A nanobody against a bacterial ABM domain protein

An aspartate in an acidic loop was the most distinctive residue of this site on a bacterial ABM domain-containing protein. The starting nanobody held it in two ways, through backbone hydrogen bonds and through a salt bridge to its side chain. All the structures and outcomes described here were computed, and none was tested in the laboratory.

Target sequence: MNNNIIEMLTFKIKKEVTEEKILKLSKAFEEALKREVNGFIKRSLSKDCIGNKWIELIWWDSMESASIALDKIPKTCEFKEYCSILEDDESPLIYLKEVTSV

Starting nanobody: QVQLVESGGGSVQAGGSLRLSCAASGYTDDINAMAWFRQAPGKGDERVAVILIIMRRKNYADSVKGRFTISQDNAKNTVYLQMNSLKPEDTALYYCASSGSLRDLDNMDNWGQGTQVTVSS

Structure prediction before any mutation:
């Protein structure tokens, strides 16, 4: 039936940004995802236990839905505000196909 | 509408450096990605570097990784390509592209005319 696609991005946030601020911006960004793209399934935002990285996972129902998001989401104010607190990075945006889960 | 103007091309000896510039003008508020492509004689186009302006991400082709650096000056709507340790095989027409969508970075919305880079032995 489904070949759920996981979108993965790692990032760091600017030093002055509080967890309260990123959580507020993250909630607004999640609302934009749900509004703009029908194929959105779920999202997880995690912080590295040891290091200083954040990891974002987004489940899409298809690669087509993920591709539509690449067209629509950059145009939203929620995404622009969310990205404004990120540091520059060379980590790529990665798309994964779920092979197994428990 | 967006216009892209490249500059900084020229001739250099192998091992040398060049810095390319790409200035964007027009309706630049919708630019979310900018990239450098090159076309060498007898070869297809190669995307050598891309910068995701809003996401603040950079990526490079394996052939240039560690030698080329893409950067942005958002106040000037300009991206740069710093090319170090140049090799004769880097000889190509280098051109800039921009896109509002991140969906297909090989078929971008706007394209510059290009600037020639020639690297001699």
């Amino acid at each position: 039936m489904n070949n759920n696609i996981i979108e993965m991005l790692t990032f760091k946030i600017k030093k002055e940004v509080t967890e309260e601020k990123i959580l507020k911006l993250s909630k607004a960004f999640e609302e934009a995802l749900k509004r703009e793209v029908n194929g959105f399934i779920k999202r997880s935002l995690s912080k590295d236990c040891i290091g200083n990285k954040w990891i974002e996972l987004i489940w899409w129902d298809s690669m087509e839905s993920a591709s539509i998001a690449l067209d629509k989401i950059p145009k939203t104010c929620e995404f622009k505000e969310y990205c404004s607190i990120l540091e520059d990075d060379e980590s790529p945006l990665i798309y994964l196909k779920e092979v197994t889960s428990v | 509408q967006v216009q892209l103007v490249e500059s900084g091309g020229g001739s250099v000896q192998a091992g040398g450096s060049l810095r390319l510039s790409c200035a964007a003008s027009g309706y630049t508020d919708d630019i979310n990605a900018m990239a450098w492509f090159r076309q060498a004689p007898g070869k297809g186009d190669e995307r050598v570097a891309v910068i995701l302006i809003i996401m603040r991400r950079k990526n490079y082709a394996d052939s240039v990784k560690g030698r080329f650096t893409i950067s942005q000056d958002n106040a000037k709507n300009t991206v740069y390509l710093q090319m170090n340790s140049l090799k004769p095989e880097d000889t190509a027409l280098y051109y800039c592209a921009s896109s509002g969508s991140l969906r297909d970075l090989d078929n971008m919305d706007n394209w510059g005319q290009g600037t020639q880079v020639t690297v001699s032995s």

Numbering runs sequentially along each chain and follows no antibody scheme. The aspartate was the target's Asp89, and it met the binder's CDR2. Binder residues Arg56 and Lys58 hydrogen bonded to its backbone, Arg57 supplied the salt bridge, and Arg56 also paired with the target's Asp88. Nearby, the binder's Ile54 and Met55 covered a largely nonpolar patch that included target residues Leu9, Phe79 and Cys83.

In CDR3, the binder's Ser101, Leu102 and Arg103 lay along a helical stretch of the target from Glu64 to Pro74, and Asn32 of CDR1 also touched that proline. A script chose the substitutions. Each mutant was built on the reference, meaning the best design so far, and compared with it.

The first mutant, Leu102Val, came out behind the starting design in the prediction. This CDR3 leucine had rested against the target's Leu70 and Pro74, with a backbone hydrogen bond to Leu70. Valine still touched Leu70 but lost Pro74, and its backbone bonded to the target's Asp71 instead. Several CDR2 contacts also disappeared, suggesting that the shorter side chain changed how the whole binder sat.

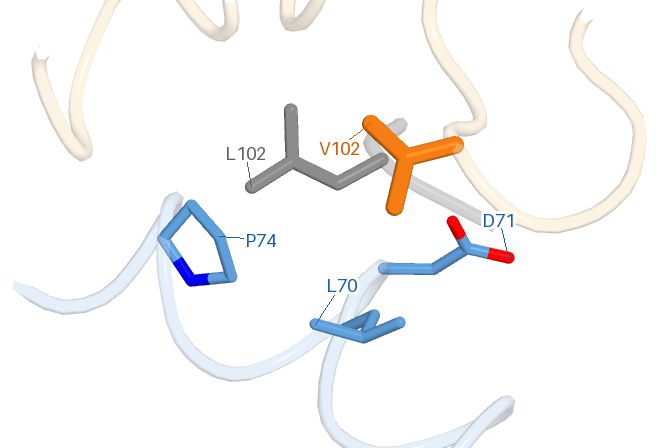
Leu102Val beside target residues Leu70, Asp71 and Pro74, with the old side chain in gray, the new one in orange and the target in blue. Only one of the repeated predictions is pictured each time, with dashes for its possible hydrogen bonds; the discussion ignores those that don't recur across predictions.

With Arg56Gly + Ser101Thr + Arg103Leu, predicted binding was much weaker, and the mutant had no reliable placement on the target. The two arginines had formed salt bridges with the target's Asp88 and Glu64, which neither glycine nor leucine could replace. Losing charge in both loops may have been costly, but the three substitutions could not be judged separately.

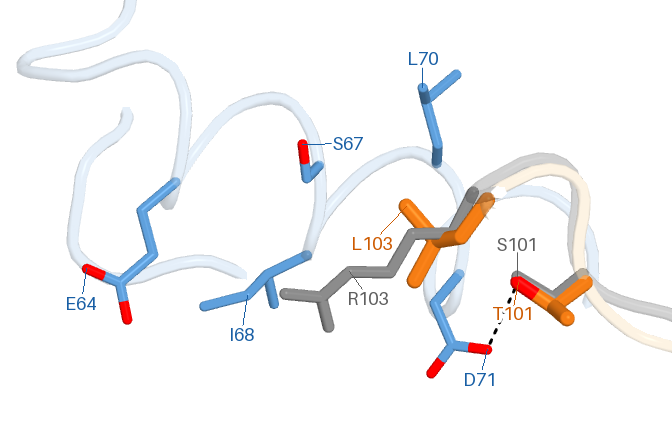
Arg103Leu and Ser101Thr with target residues Glu64, Ser67, Leu70 and Asp71.

Lys58His came out ahead in the prediction. The lysine in CDR2 had contributed only a backbone hydrogen bond to the target's Asp89. Histidine kept that bond and laid its ring against Asp89 and neighboring Glu90, while the binder's Arg57 gained contact with the target's Phe11. A compact ring apparently fitted this loop better than a flexible charged chain. The mutant became the reference.

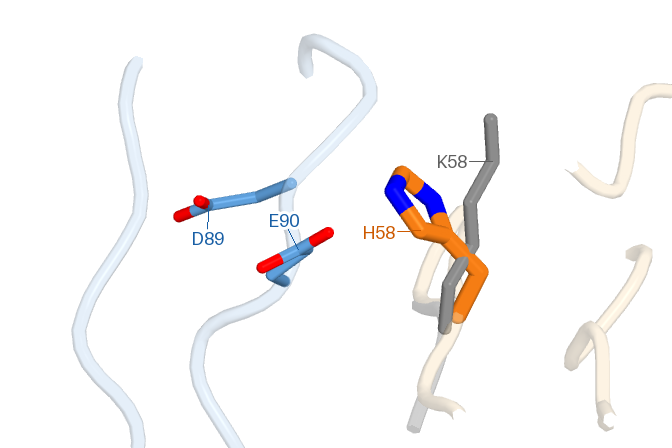
Lys58His next to the target's Asp89 and Glu90.

Asn32Lys + Arg57His + Arg103Lys fell far behind in the prediction, which left its position on the target uncertain. In the reference, the binder's Arg57 had bridged to the target's Asp89, touched Leu9 and Phe11, and hydrogen bonded to the backbones of Thr10 and Ser91. Histidine is shorter and mostly uncharged, so it was a plausible culprit, although the two new lysines could have contributed.

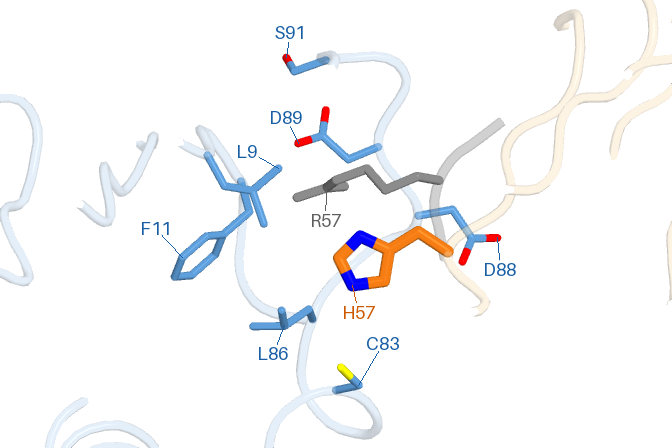
Arg57His among target residues Leu9, Phe11, Asp89 and Ser91.

Arg56Lys left predicted binding about the same. Lysine gave up the salt bridge with the target's Asp88 but still lay against that residue. It kept the hydrogen bonds to the backbones of target Leu86 and Asp89 and added one to Ser84, and like arginine it sat close to the target's positively charged Lys14. The exchange of polar contacts seemed to be an even one, and the reference stayed as it was.

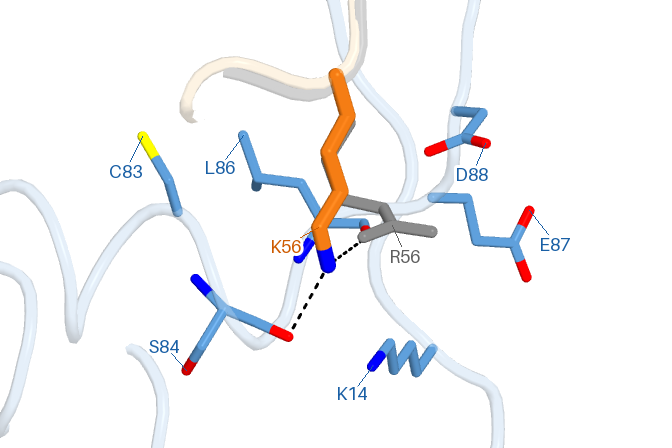
Arg56Lys with the target's Lys14, Ser84, Leu86 and Asp88.

For Ile54Tyr + Arg56Lys + Ser101Thr, predicted binding was stronger. The binder's Tyr54 lay against the target's Lys80 and Cys83, without the contact that isoleucine had made with Phe79, and Lys56 now touched target Glu87. In CDR3, threonine kept serine's hydrogen bond to the target's Asp71 and added one to the backbone of Leu70. The binder's His58 also gained a hydrogen bond to target Glu90.

Arg56Lys had been neutral alone, so the gain may have come from the tyrosine, the threonine or the combination. All three substitutions were carried into the new reference.

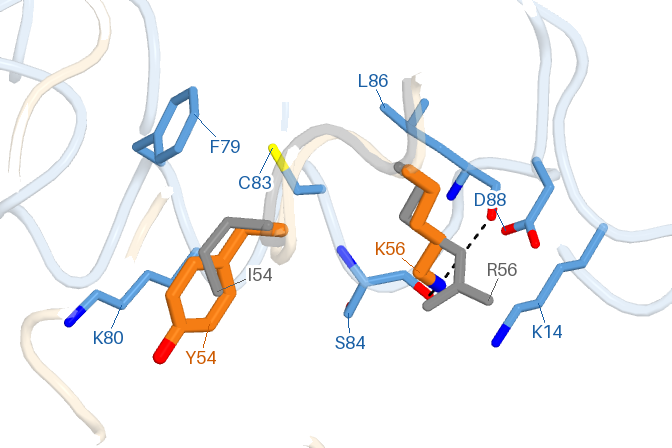
Arg56Lys and Ile54Tyr with target residues Lys14, Phe79, Lys80, Cys83 and Asp88.

Arg57Leu made predicted binding much weaker. Arginine had reached the target strand carrying Leu9 and Thr10, hydrogen bonding to the Thr10 backbone and to that of Ser91 in the loop. Leucine merely rested against the target's Asp89 and Ser91. This single substitution suggested that the position needed a long side chain with hydrogen bond donors at its tip, able to link strand and loop.

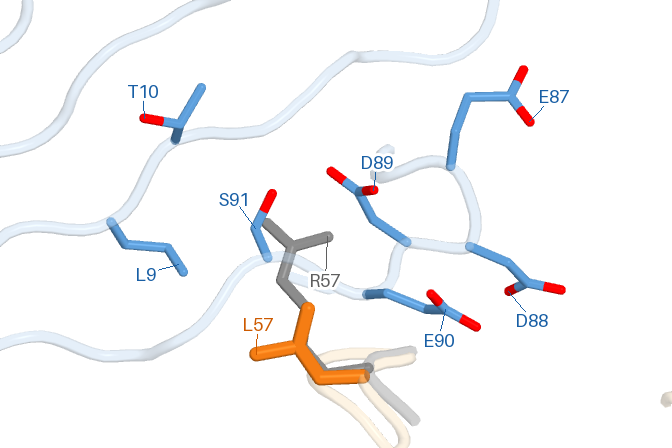
Arg57Leu with the target's Leu9, Thr10, Asp89 and Ser91.

The mutant Tyr54Gln + Arg57Tyr + Arg103Asn came out far behind in the prediction, with no dependable binding arrangement. It removed the ring that had covered the target's Lys80 and Cys83, the arginine that had linked strand and loop, and the arginine paired with target Glu64. Given the previous mutant, the change at binder position 57 might have been enough, but its share was unknown.

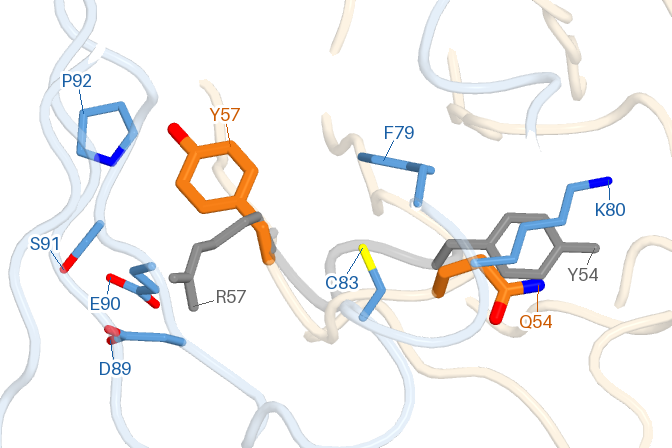
Arg57Tyr and Tyr54Gln, laid onto the reference's pose, near target residues Lys80, Cys83, Asp89 and Ser91.

Predicted binding was weaker with Arg103Tyr. Tyrosine preserved this CDR3 position's contacts with the target's Ser67 and Leu70, but lost the salt bridge to Glu64 and the contact with Asp71. A neutral ring was probably a poorer match than a positive side chain for a helix face bearing those acidic residues.

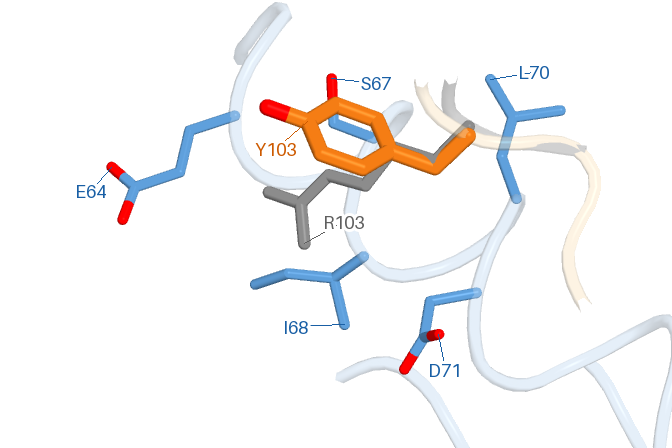
Arg103Tyr facing the target's Glu64, Ser67, Leu70 and Asp71.

Lys56Leu + Thr101Pro + Leu102Tyr gave much weaker predicted binding, and no trustworthy complex emerged. Leucine could not offer lysine's hydrogen bond to the backbone of target Leu86. Proline lacked the hydroxyl with which threonine could bond to the target's Asp71, and would also constrain CDR3, while tyrosine added bulk where leucine had met target Leu70 and Pro74. Any of these might have contributed.

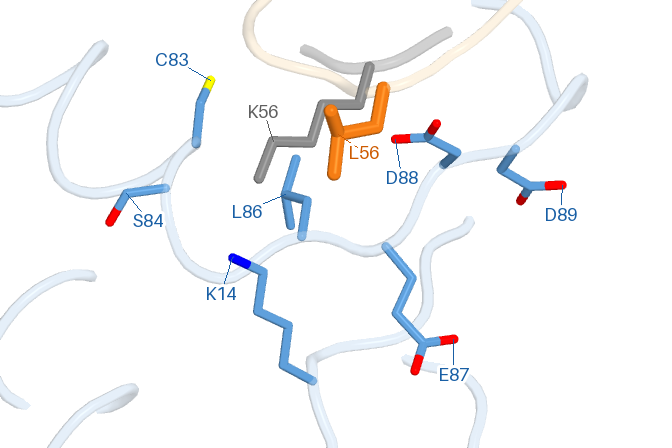
Lys56Leu, laid onto the reference's pose, beside the target's Lys14, Leu86, Glu87 and Asp88.

Leu102Val, tried again on the current reference, came out far behind in the prediction. Valine again lost the target's Pro74, along with the backbone hydrogen bond to Leu70. Elsewhere, the binder's Tyr54 left target Cys83, Met55 left target Leu9, and Arg103 switched its salt bridge from target Glu64 to Asp71. The recurring losses in CDR2 suggested that this leucine helped to seat both loops.

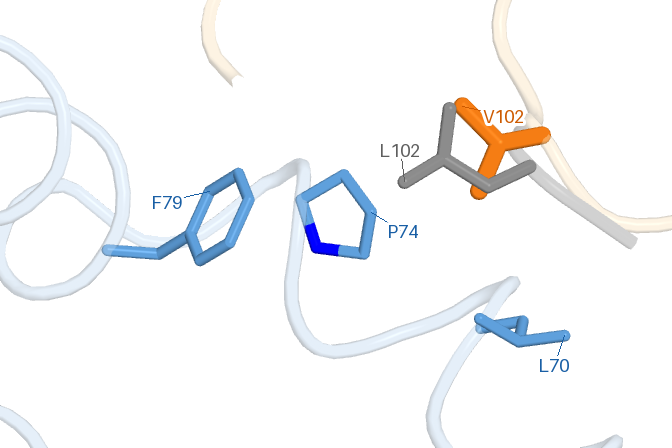
Leu102Val with target residues Leu70, Pro74 and Phe79.

With Ser99Lys, the mutant came out ahead in the prediction. Neither serine nor lysine at this CDR3 position made a lasting contact with the target, so the contacts offered little explanation. The binder's Arg103 did gain a salt bridge to the target's Asp71 while keeping the one to Glu64. An effect on loop shape, or general attraction to an acidic surface, was possible. Lys99 joined the reference.

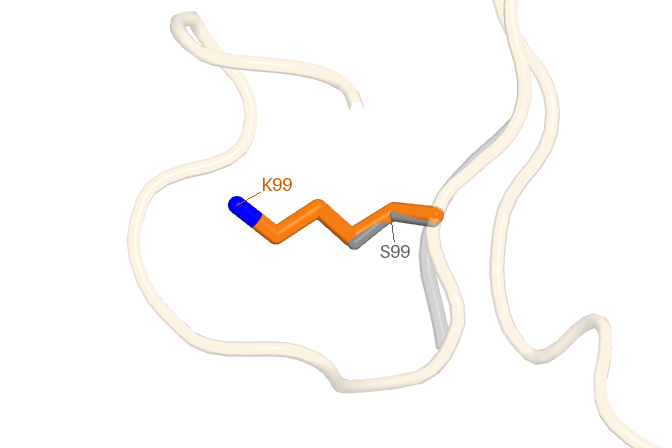
Ser99Lys in the binder, with no target residue close enough to be drawn.

Asn32Leu + Arg57Tyr + Leu102Tyr left predicted binding much weaker. The binder's Leu32 touched the target's Pro74 as asparagine had, and Tyr102 extended its contacts to target Phe79. Tyr57, however, lay along the target's Glu90, Ser91 and Pro92, without arginine's strand contacts, hydrogen bonds or salt bridge to Asp89. That loss echoed Arg57Leu, though the other substitutions could not be cleared.

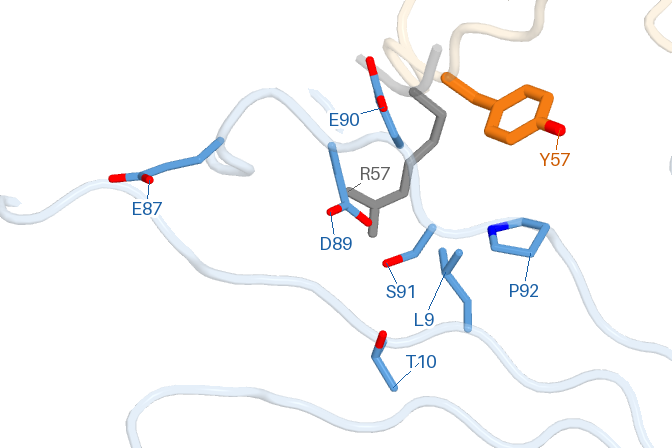
Arg57Tyr with the target's Leu9, Thr10, Asp89, Glu90, Ser91 and Pro92.

Leu102His fell far behind in the prediction. Histidine retained the backbone hydrogen bond and the contacts with the target's Leu70 and Pro74, and it also reached Phe79. Elsewhere, the binder's Met55 gained target Cys83 and Lys56 stopped resting on target Leu86. These contacts did not account for so large a drop. One possibility was the cost of burying a polar ring among nonpolar side chains.

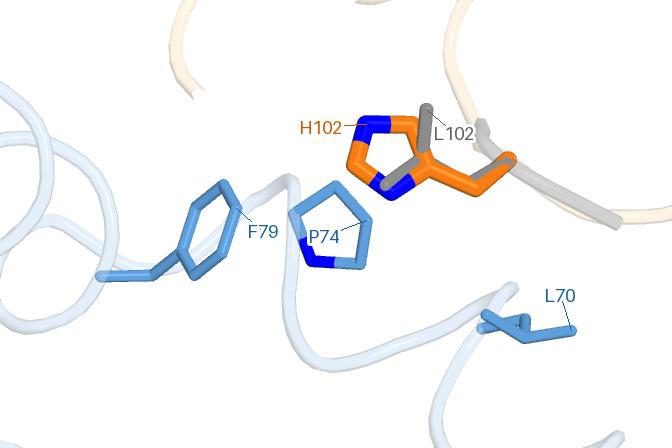
Leu102His among the target's Leu70, Pro74 and Phe79.

Tyr54Ser made predicted binding much weaker. Where tyrosine had covered the target's Lys80 and Cys83, serine only grazed Phe79 and Cys83. The binder's Lys56 also lost its packing against target Leu86, and Arg103 lost its salt bridge to target Glu64. Since isoleucine had also served here, the patch seemed to need a sizeable side chain with a nonpolar surface.

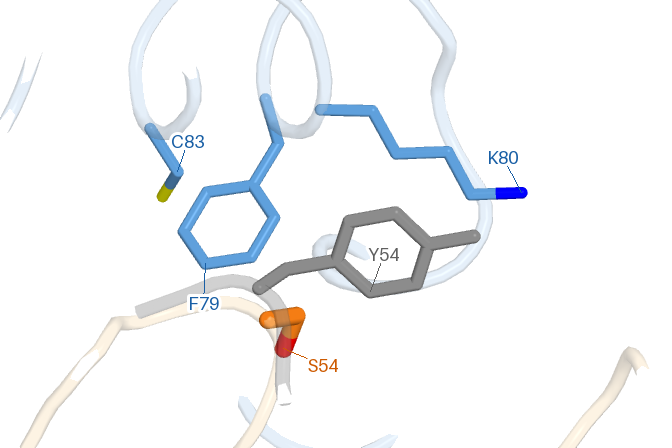
Tyr54Ser opposite target residues Phe79, Lys80 and Cys83.

The combination Lys56Gly + His58Lys + Leu102Phe came out far behind in the prediction. Both CDR2 positions kept their backbone hydrogen bonds to the target's Asp89, but glycine lost the contacts from Ser84 to Asp88, and lysine lost those with Glu90. The binder's Phe102 kept leucine's contacts and added target Phe79. Backbone pairing apparently could not compensate, though the damage could not be assigned to one substitution.

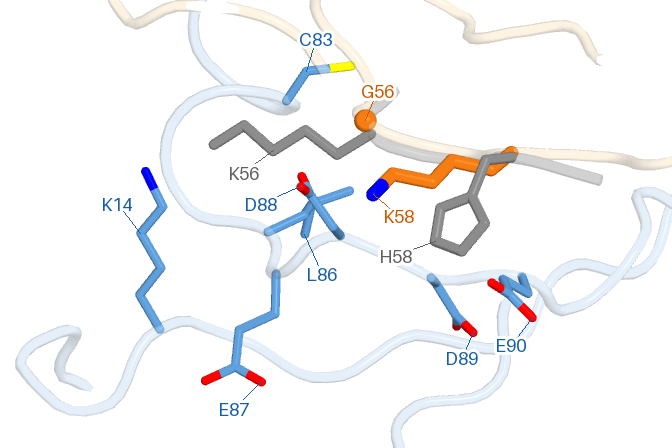
Lys56Gly and His58Lys along the target's Leu86, Glu87, Asp88, Asp89 and Glu90.

Predicted binding was essentially unchanged by Arg103Lys, and the substitution was not kept. Lysine stayed against the target's Leu70 and Asp71 but lost the contact with Ser67 and the salt bridges to Glu64 and Asp71. Set beside the tyrosine result, this suggested that a flexible, positive side chain near the acidic helix mattered more than any particular salt bridge.

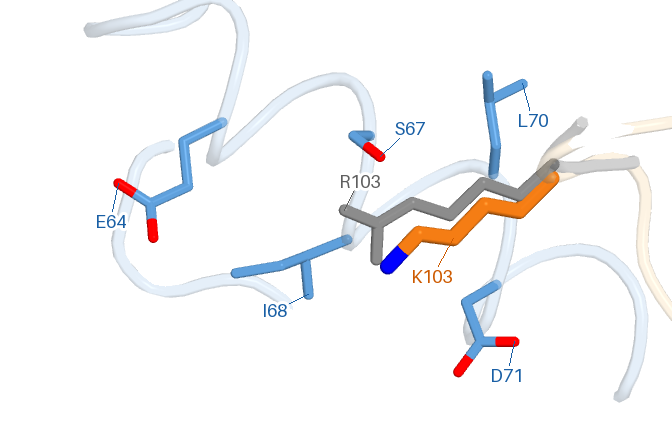
Arg103Lys with target residues Glu64, Ser67, Leu70 and Asp71.

Met55Phe + Arg57Leu + Leu102Val gave much weaker predicted binding and could not be placed reliably on the target. Both Arg57Leu and Leu102Val had already come out behind in the prediction on their own. The mutant therefore revealed little about whether a rigid phenylalanine could replace the flexible methionine against the target's Leu9 and Phe79.

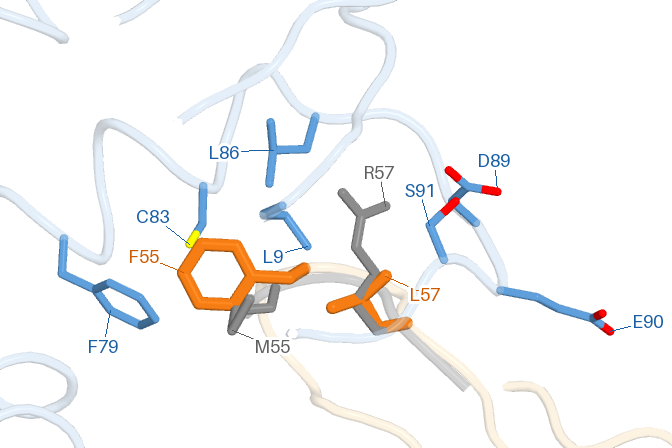
Arg57Leu and Met55Phe, laid onto the reference's pose, with the target's Leu9, Phe79, Asp89 and Ser91.

The best design overall carried Ile54Tyr + Arg56Lys + Lys58His + Ser99Lys + Ser101Thr. Its predicted binding was much stronger than that of the starting nanobody, and its interface was modelled with confidence.

Final nanobody: QVQLVESGGGSVQAGGSLRLSCAASGYTDDINAMAWFRQAPGKGDERVAVILIYMKRHNYADSVKGRFTISQDNAKNTVYLQMNSLKPEDTALYYCASKGTLRDLDNMDNWGQGTQVTVSS

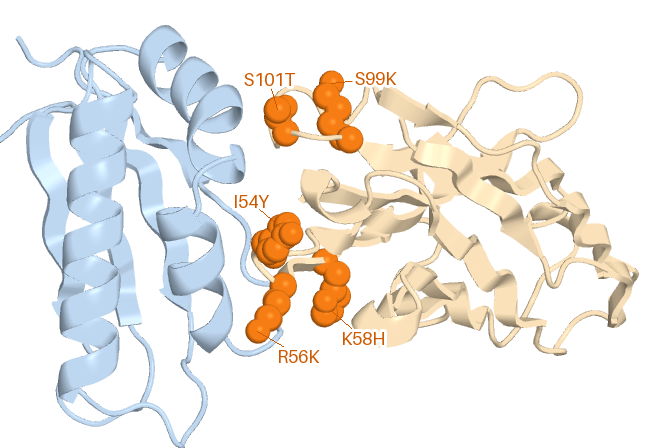
The whole final complex, with the target in pale blue, the binder in pale orange and the side chains that differ from the start as orange spheres.

At the target's acidic loop, the predictions favored a CDR2 that paired its backbone with Asp89 and supported that pairing with side chains. Arginine at binder position 57 linked the loop to the neighboring strand, and every mutant that replaced it fell far behind. Position 56 accepted lysine or arginine, and position 58 did better with histidine than with lysine. The adjacent nonpolar patch suited a large residue such as tyrosine at binder position 54, alongside Met55, which was never varied alone.

Along the target's helix, the predictions favored leucine at binder position 102 and a long, positive side chain at 103. Serine or threonine at 101 supplied a hydrogen bond to target Asp71, and lysine at 99 helped without a steady contact. The changes to avoid, by these predictions, were replacing Arg57, shrinking position 54 to serine, putting a neutral ring at 103, and exchanging Leu102 for a shorter residue or for histidine. Larger aromatic rings at 102 appeared only in combinations that fell far behind, so they too called for caution.